Fitting an antibody to the SOS cell division inhibitor of Marinobacter

How does an antibody grip a surface crowded with negative charge? This site on the SOS cell division inhibitor of Marinobacter is almost entirely helical and rich in aspartate and glutamate, with leucines, alanines and a few arginines among them. Burying a carboxylate costs it water, so a binder has to offer polar partners while covering the nonpolar patches in between.

Target sequence: MANPENLLSDLDQLQDELALALDNQDWERLGQLNARVRPTVEPLMAELEQGRLDATLVRERLEALNRFVAEADAAAVKARDEAKASLKGVSQNRNAAKTYQNVSSNRQR

Starting antibody Fv: VH: EVQLVESGGGLVQPGGSLRLSCSASGFSFQFHHMHWVRQVPGKGLVWISFTWLSGGTTAYADSVRGRFIISRDNAKNTLYLEMNNLRGEDTAVYYCARDLLSRHDWGQGTLVTVSS VL: DIQLTQSPDSLAVSLGERATINCKSSQSLYSSGYRRNRLNWYQQRPGQPPRLLIHWASNRASGVPDRFSGSGFGTDFTLTITSLQAEDVAIYYCQQSLQMPRTFGQGTKLEIK

In silico complex, binder last:
Amino acid sequence: MANPENLLSDLDQLQDELALALDNQDWERLGQLNARVRPTVEPLMAELEQGRLDATLVRERLEALNRFVAEADAAAVKARDEAKASLKGVSQNRNAAKTYQNVSSNRQR
Amino acid sequence: EVQLVESGGGLVQPGGSLRLSCSASGFSFQFHHMHWVRQVPGKGLVWISFTWLSGGTTAYADSVRGRFIISRDNAKNTLYLEMNNLRGEDTAVYYCARDLLSRHDWGQGTLVTVSS
Amino acid sequence: DIQLTQSPDSLAVSLGERATINCKSSQSLYSSGYRRNRLNWYQQRPGQPPRLLIHWASNRASGVPDRFSGSGFGTDFTLTITSLQAEDVAIYYCQQSLQMPRTFGQGTKLEIK
């Protein structure tokens, strides 16, 4: 059984990989990593509910994820807008927008 | 290109204080854990402190707890180590390191010498 | 705290031969959530900062030659250098990234025989 410190380390590892994917503008990798957020956070929330984890530690990490998602969304929107200007086509923007919307929609879950 | 540049090392008397800085560039500093690791010349690597992304969560090795204070300024992309009540055993090269997870970069180090 | 013990403390190997360095952890480094062993290997040449060789016990870092490989699971890990080169003279450290504080092995000095 993983202890609460191991669960925090799993989230920290995920945050590190998310940050590197954003630095590299690797939108596909960001989408893949974003799918791991919920499975990584849920065990932490369970430990928090049971009183085995300091709420301050979890809140700080969730706040950092919120800031990250906001920055990633802004970067994705900017990349989509630049691609739209370059391609001058609705069908190309639909493909790019679907990629960006996947990143954006994960924030709402 | 990730760069980490430590500064602020030097000679200090026992009981004295010193403040190290680490300037970071080439990555989104605010989204990475930052660490200080030291190495006594001729000896192994010893982790001494960590600060999380916002600076709200910190951790220290027992040997420095209560004497050293890690902090970060995300607006300036700078990591700090305030070292107080220095002892001879604190003599080492101090490295700034990013993450220490599955990817990490290290600075070149800054030497701190604690001697009468 | 997780303690890491390397063996041997020093090792002399002929050019072109195989060097094997072991790292034993006081606790399992396997993360079931990430399905990875959280063990890194570093090379430190004289006068230089550490350089990452291997992460997740067996994944070579970018730019690291194929002659470096890592293996192991749980508490027992091995770094292998299969065709030793003169530039491989260094001190090698294992490090765990499962928990804070991050901890290092005591180091293994590799020399040419």
């Amino acid at each position: 059984m993983a202890n609460p410190e191991n669960l925090l380390s799993d989230l920290d590892q995920l945050q590190d990989e998310l940050a590197l994917a954003l630095d590299n503008q690797d939108w596909e990798r960001l989408g893949q990593l974003n799918a791991r957020v919920r499975p990584t956070v849920e065990p932490l929330m369970a430990e928090l509910e049971q009183g085995r984890l300091d709420a301050t530690l979890v809140r700080e990490r969730l706040e950092a994820l919120n800031r990250f998602v906001a920055e990633a969304d802004a970067a994705a929107v900017k990349a989509r807008d630049e691609a739209k200007a370059s391609l001058k086509g609705v069908s190309q923007n639909r493909n790019a927008a679907k990629t960006y919307q996947n990143v954006s929609s994960n924030r709402q879950r | 290109e990730v760069q980490l540049v430590e500064s602020g090392g030097g000679l200090v008397q026992p009981g004295g204080s010193l403040r190290l800085s680490c300037s970071a560039s080439g990555f989104s500093f605010q989204f990475h854990h930052m660490h200080w690791v030291r190495q006594v010349p001729g000896k192994g690597l010893v982790w001494i402190s960590f600060t999380w992304l916002s600076g709200g969560t910190t951790a220290y090795a027992d040997s420095v707890r209560g004497r050293f204070i890690i902090s970060r300024d995300n607006a300036k992309n700078t990591l700090y180590l305030e070292m107080n009540n220095l002892r001879g055993e604190d003599t080492a090269v101090y490295y700034c390191a990013r993450d220490l997870l599955s990817r990490h970069d290290w600075g070149q180090g800054t030497l701190v010498t604690v001697s009468s | 705290d997780i303690q890491l013990t390397q063996s041997p403390d020093s090792l002399a190997v002929s050019l072109g031969e195989r060097a094997t360095i072991n790292c034993k952890s006081s606790q399992s480094l396997y993360s079931s959530g990430y399905r990875r062993n959280r063990l890194n290997w570093y090379q430190q040449r004289p006068g230089q900062p550490p350089r990452l060789l291997i992460h997740w016990a067996s994944n070579r870092a970018s730019g690291v030659p194929d002659r470096f490989s890592g293996s192991g699971f749980g508490t027992d890990f091995t770094l292998t250098i299969t065709s030793l080169q003169a530039e491989d003279v260094a001190i090698y450290y294992c490090q765990q990234s499962l928990q804070m504080p991050r901890t290092f092995g005591q180091g293994t000095k590799l020399e040419i025989k």

Numbering runs sequentially along each chain. Antibody residues are marked VH or VL, and all others belong to the target. Every structure and outcome here comes from computation, with no experiment to confirm it. Each design adds one mutation to the current lead, initially the starting antibody.

What does VH S54T do in CDR-H2?

Result: Computed binding holds steady, and the starting antibody remains the current lead. Serine and threonine both just graze target Glu60 and Arg67, so the added methyl group seems to find little to do.

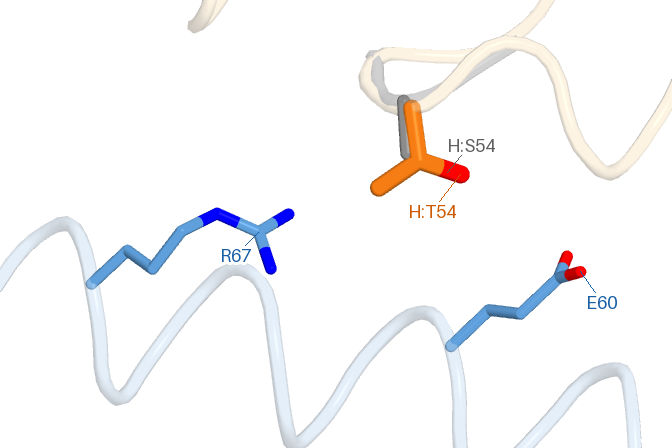
VH S54T beside target Glu60 and Arg67, with the old side chain gray, the new one orange and target residues blue. Throughout, dashed lines are the polar contacts of just the one model drawn; the description keeps to bonds found in a majority of the models.

How does VH W52Y fare in the same loop?

Result: Computed binding goes up, making this design the current lead. Tryptophan hydrogen-bonds to target Asp12 and rests against Asp12, Arg61 and Ala64. Tyrosine gives up Asp12 and lies against Glu60, Arg61 and Ala64. The smaller ring may fit this helix better, enough to outweigh the lost bond.

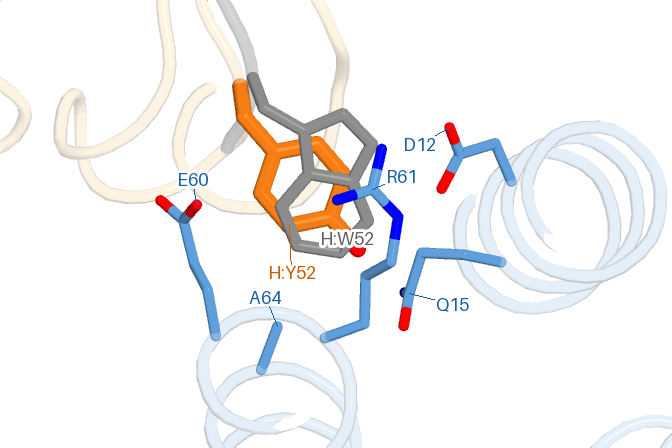
VH W52Y with target Asp12, Gln15, Glu60, Arg61 and Ala64.

What happens next door with VH L53H?

Result: Computed binding goes down sharply, and the mutation is dropped. Leucine sits against target Gln15, whereas the histidine design yields no reliable model of the complex. A flat, polar ring may be a poor substitute for a branched hydrocarbon here, but there are no new contacts to confirm that.

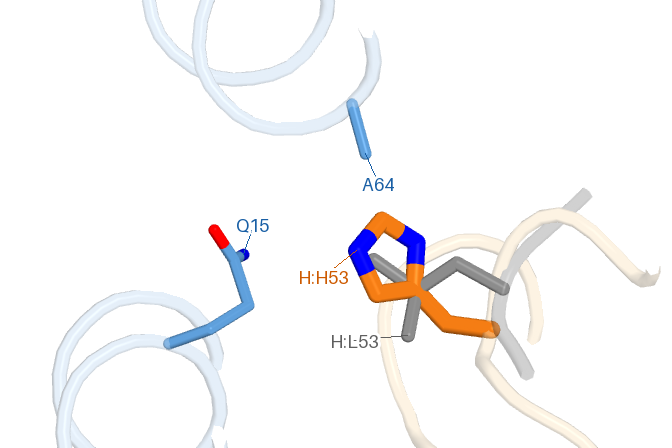
VH L53H with target Gln15 and Ala64.

What follows from VL S31G in CDR-L1?

Result: There is no real change in computed binding, so the current lead stays. Glycine forfeits the serine's hydrogen bond to target Asp10, and VL Arg38 stops leaning on Gln13. That hydrogen bond appears dispensable, perhaps because water can replace it.

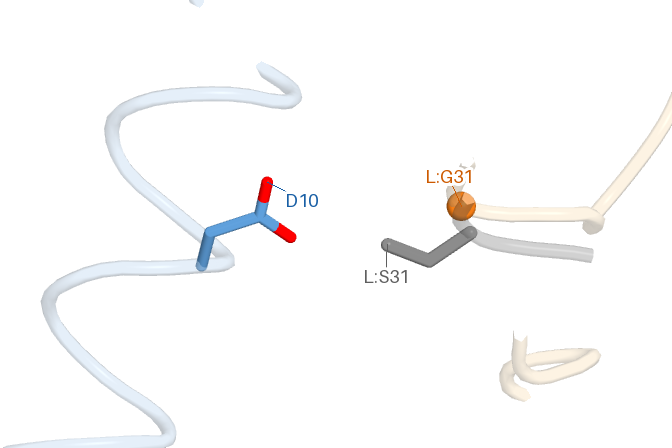
VL S31G with target Asp10.

Where does VH R103I take the design?

Result: Computed binding goes down, and this CDR-H3 position keeps arginine. Its long side chain lies against target Leu20, while isoleucine makes no lasting contact. VH Leu101 also loses touch with Asp16 and VH Ser102 loses its hydrogen bond to Gln13, although VH His33 gains one to Asp16. Arginine's reach, and possibly its positive charge near so many acids, may help seat the loop.

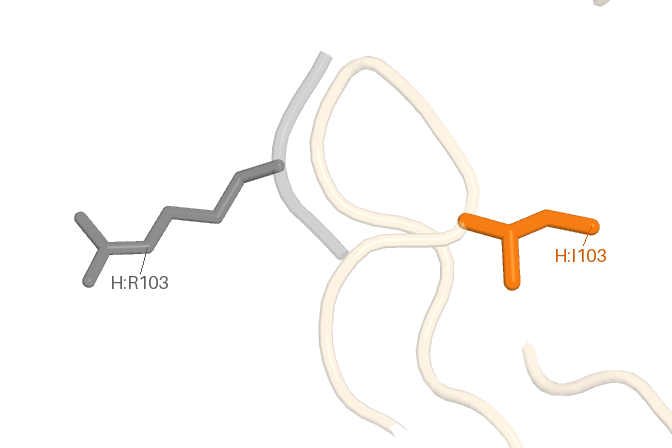
VH R103I, with the old binder laid onto the new pose and no target residue close enough to draw.

What is the effect of VH G56S in CDR-H2?

Result: The design is level with the current lead in computed binding and is not adopted. Glycine's backbone hydrogen-bonds to target Glu60, which serine only brushes, and VH Tyr52 leaves Ala64. Meanwhile VL Trp56 meets Gln13 and the VL Met100 backbone bonds to Glu5, so gains and losses may cancel.

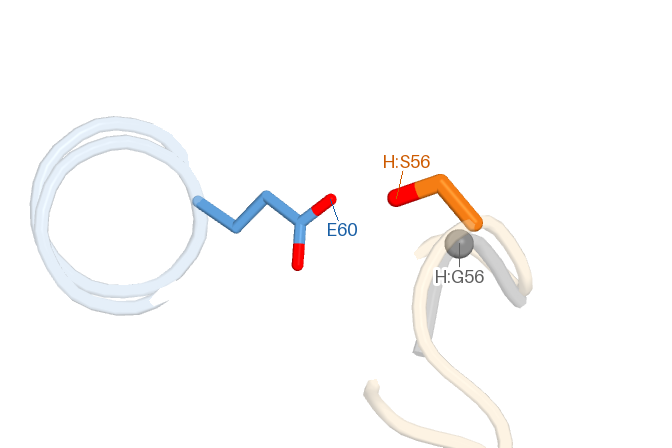
VH G56S with target Glu60.

How does the interface respond to VL Y34H in CDR-L1?

Result: Computed binding hardly moves, and tyrosine stays. It covers target Asp10, Gln13 and Glu17 and hydrogen-bonds to Glu17, while histidine keeps only the Gln13 contact. A ring against Gln13 may supply much of what this position contributes.

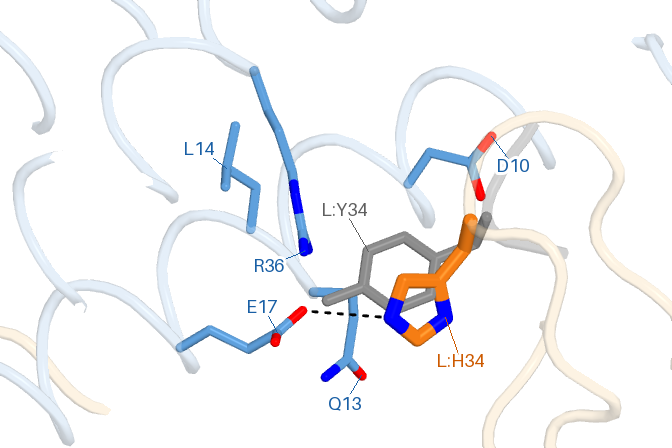
VL Y34H with target Asp10, Gln13, Leu14, Glu17 and Arg36.

What comes of VL Q99Y in CDR-L3?

Result: Up goes computed binding, and this design takes over as the current lead. Both glutamine and tyrosine rest on target Glu5, so the visible changes lie elsewhere. VL Tyr34 reaches Arg36, VL Trp56 meets Gln13, and the VL Met100 backbone bonds to Glu5. VL may settle more closely as a whole, though the last two contacts also appear with VH G56S and bring no net gain there.

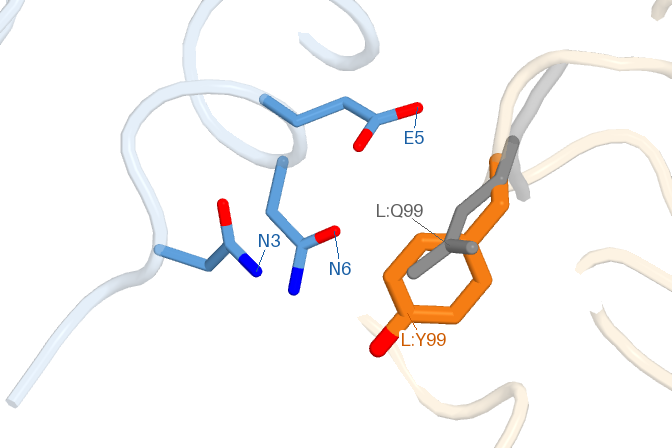
VL Q99Y with target Asn3, Glu5 and Asn6.

And its neighbor, VL L98V?

Result: Computed binding is essentially unchanged, so leucine is retained. Valine preserves both the contact with target Asn6 and the backbone hydrogen bond to Ser9, which needs no particular side chain. Other contacts reshuffle without net benefit: VH His32, for instance, trades a hydrogen bond to Asp23 for one to Asp16.

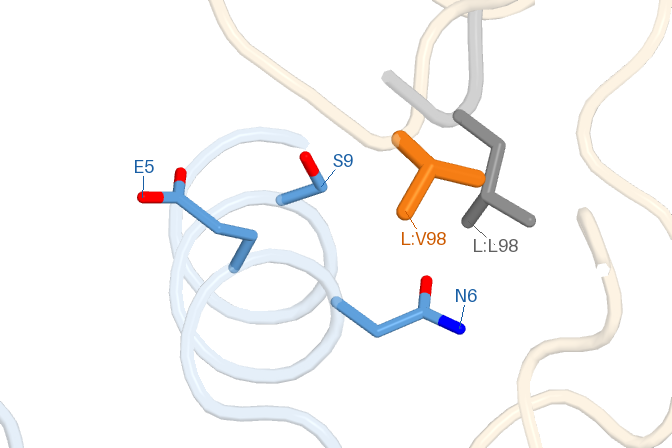
VL L98V with target Glu5, Asn6 and Ser9.

What does VH S28T bring to CDR-H1?

Result: Computed binding stays about where it was, and the mutation is set aside. Threonine keeps the serine's hydrogen bond to target Asp23 and adds one through its backbone. The extra bond alone is evidently not enough to matter.

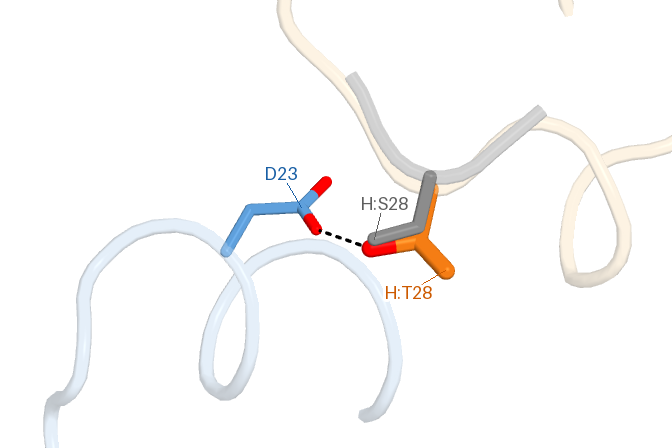
VH S28T with target Asp23.

How does VL S31Y play out?

Result: This design goes far down in computed binding and is discarded. Tyrosine replaces the hydrogen bond to target Asp10 with packing against Asn6 and Asp10. VL Tyr34 loses Leu14, VH Leu101 loses Gln13 and VH Tyr52 loses Ala64. Since glycine also lacks that bond and is tolerated, bulk is the likelier cause, with the ring perhaps prying the surfaces apart.

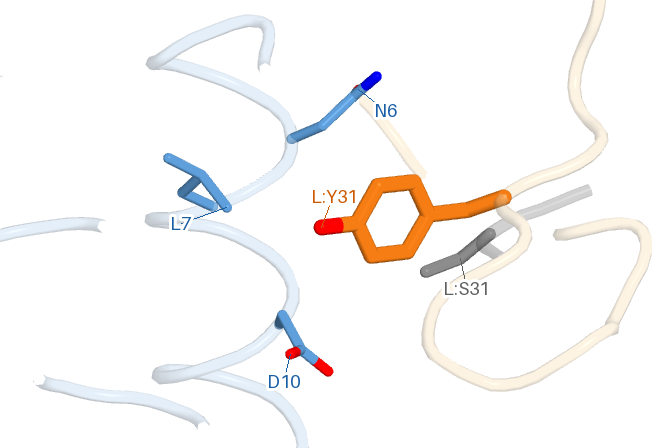
VL S31Y with target Asn6, Leu7 and Asp10.

What does VH Y52W do in the current lead?

Result: Computed binding goes down, so tyrosine stays. Tryptophan touches target Asp12 and Arg61 but leaves Glu60 and Ala64. The backbone hydrogen bonds from VH Gly56 and Thr57 to Glu60 vanish, as does the bond from VL Arg38 to Gln13. This agrees with the earlier swap and suggests that tyrosine lets CDR-H2 sit closer to Glu60.

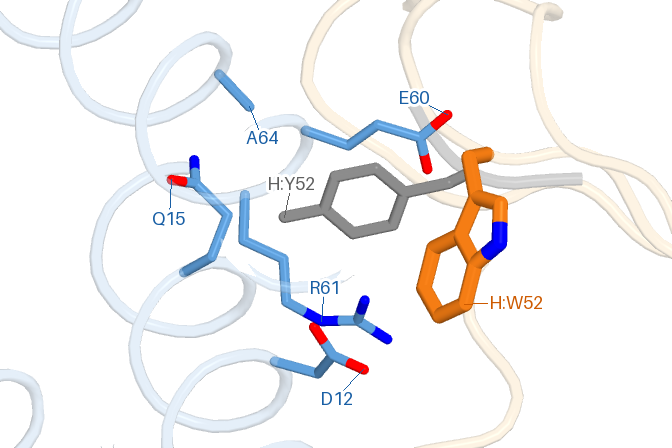
VH Y52W with target Asp12, Gln15, Glu60, Arg61 and Ala64.

What about VH F31Q in CDR-H1?

Result: A steep drop in computed binding rules this design out. Phenylalanine nestles against target Arg67, Phe68 and Glu71, and with glutamine the complex cannot be modelled with confidence. The ring probably acts as an anchor, pairing with Phe68 and the hydrocarbon stems of its charged neighbors in a way a flexible amide cannot.

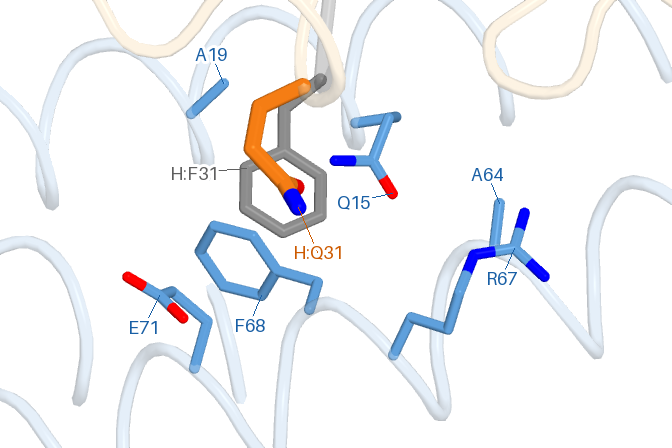
VH F31Q, laid onto the earlier design's pose, with target Gln15, Ala19, Ala64, Arg67, Phe68 and Glu71.

How does VL Y34A compare?

Result: Computed binding goes down, and the current lead stands. Tyrosine now spans target Asp10, Gln13, Leu14, Glu17 and Arg36, hydrogen-bonding to the last two, whereas alanine scarcely reaches Asp10. Given that histidine is tolerated in an earlier lead, losing the ring's coverage probably matters more than losing the hydroxyl.

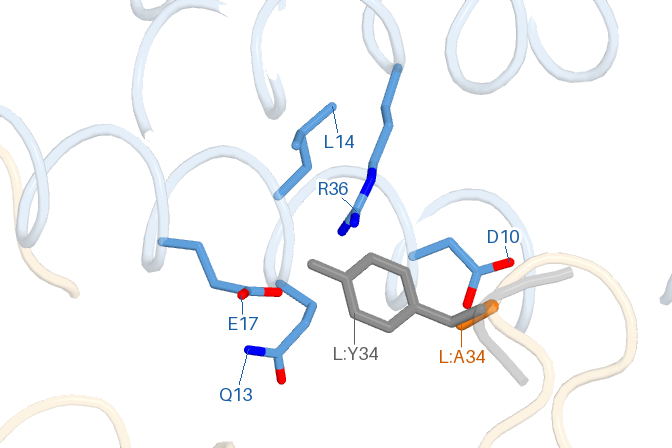
VL Y34A with target Asp10, Gln13, Leu14, Glu17 and Arg36.

What changes with VH L53G?

Result: Down goes computed binding, and leucine is kept. It bridges target Gln15 and Ala64, while glycine holds no stable contact and VH Tyr52 slips off Ala64. Together with the histidine design, this suggests a space between helices that needs filling, and by something of leucine's shape and nonpolar character.

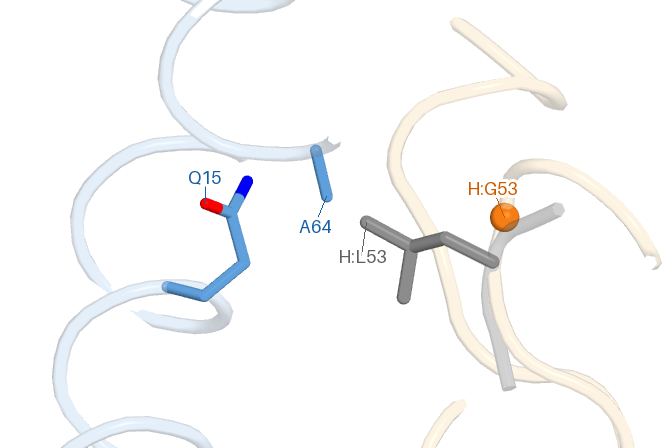
VH L53G with target Gln15 and Ala64.

Where does VL Y99P leave things?

Result: Computed binding is much the same, and tyrosine remains. Proline makes only glancing contact with target Glu5, and the VL Met100 backbone bond to Glu5 disappears. Neither interaction therefore seems essential, and the contacts do not explain why proline keeps pace with tyrosine when glutamine falls short.

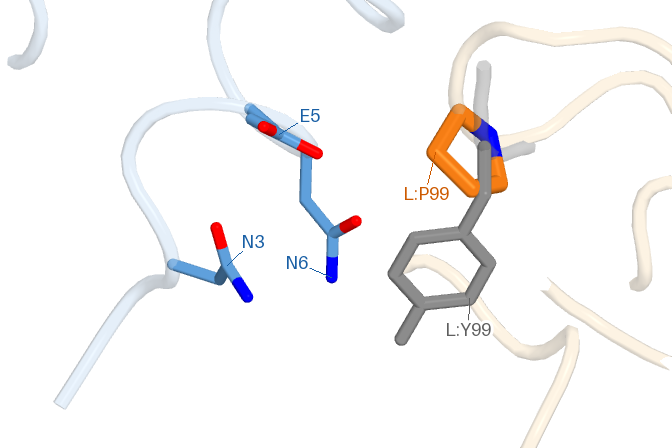
VL Y99P with target Asn3, Glu5 and Asn6.

What is the outcome of VH S28N?

Result: Computed binding goes up, and this design becomes the current lead. Serine makes a hydrogen bond to target Asp23, and asparagine bonds to it through both side chain and backbone, while VH Tyr52 loses Ala64. Threonine makes the same kinds of bonds without a gain, so the contacts alone do not explain the difference. The amide may meet the carboxylate at a better distance or angle.

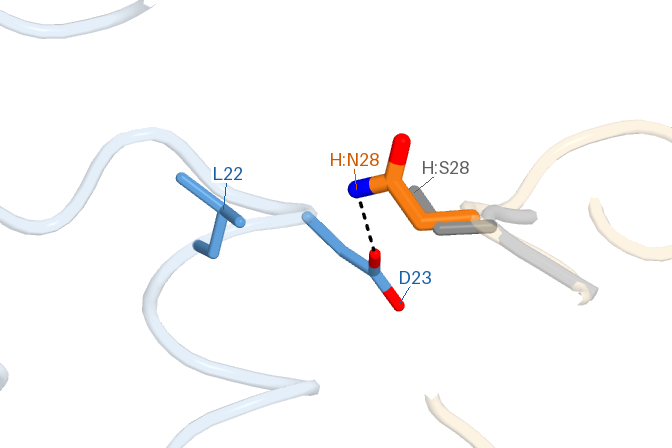
VH S28N with target Leu22 and Asp23.

This last design is the best overall. It carries VH S28N, VH W52Y and VL Q99Y, its computed binding is far above the starting antibody's, and its interface is predicted with confidence.

Final sequence: VH: EVQLVESGGGLVQPGGSLRLSCSASGFNFQFHHMHWVRQVPGKGLVWISFTYLSGGTTAYADSVRGRFIISRDNAKNTLYLEMNNLRGEDTAVYYCARDLLSRHDWGQGTLVTVSS VL: DIQLTQSPDSLAVSLGERATINCKSSQSLYSSGYRRNRLNWYQQRPGQPPRLLIHWASNRASGVPDRFSGSGFGTDFTLTITSLQAEDVAIYYCQQSLYMPRTFGQGTKLEIK

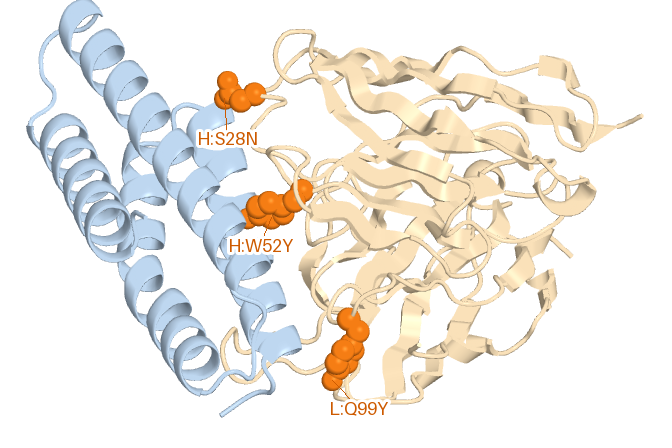
The whole final complex, with the target pale blue, the binder pale orange and the side chains that differ from the start as orange spheres.

What, then, does this target want? The predictions favor well-fitted packing groups surrounded by polar partners for its acids. In VH, that means phenylalanine at 31 against target Phe68, tyrosine at 52 along Glu60 and Arg61, leucine at 53 between Gln15 and Ala64, arginine at 103 over Leu20, and asparagine at 28 facing Asp23. In VL, they favor a small residue at 31, a ring such as tyrosine or histidine at 34, and tyrosine or proline over glutamine at 99. VL Arg38 forms a salt bridge with target Asp10 in the first and final models, though no mutation tests it.

The predictions argue against bulk at VL 31, tryptophan at VH 52, histidine or glycine at VH 53, isoleucine at VH 103, and removing the rings at VH 31 or VL 34. Conservative swaps at VH 54, VH 56 and VL 98 make little computed difference, and gaining or losing a single hydrogen bond is a poor guide to the outcome.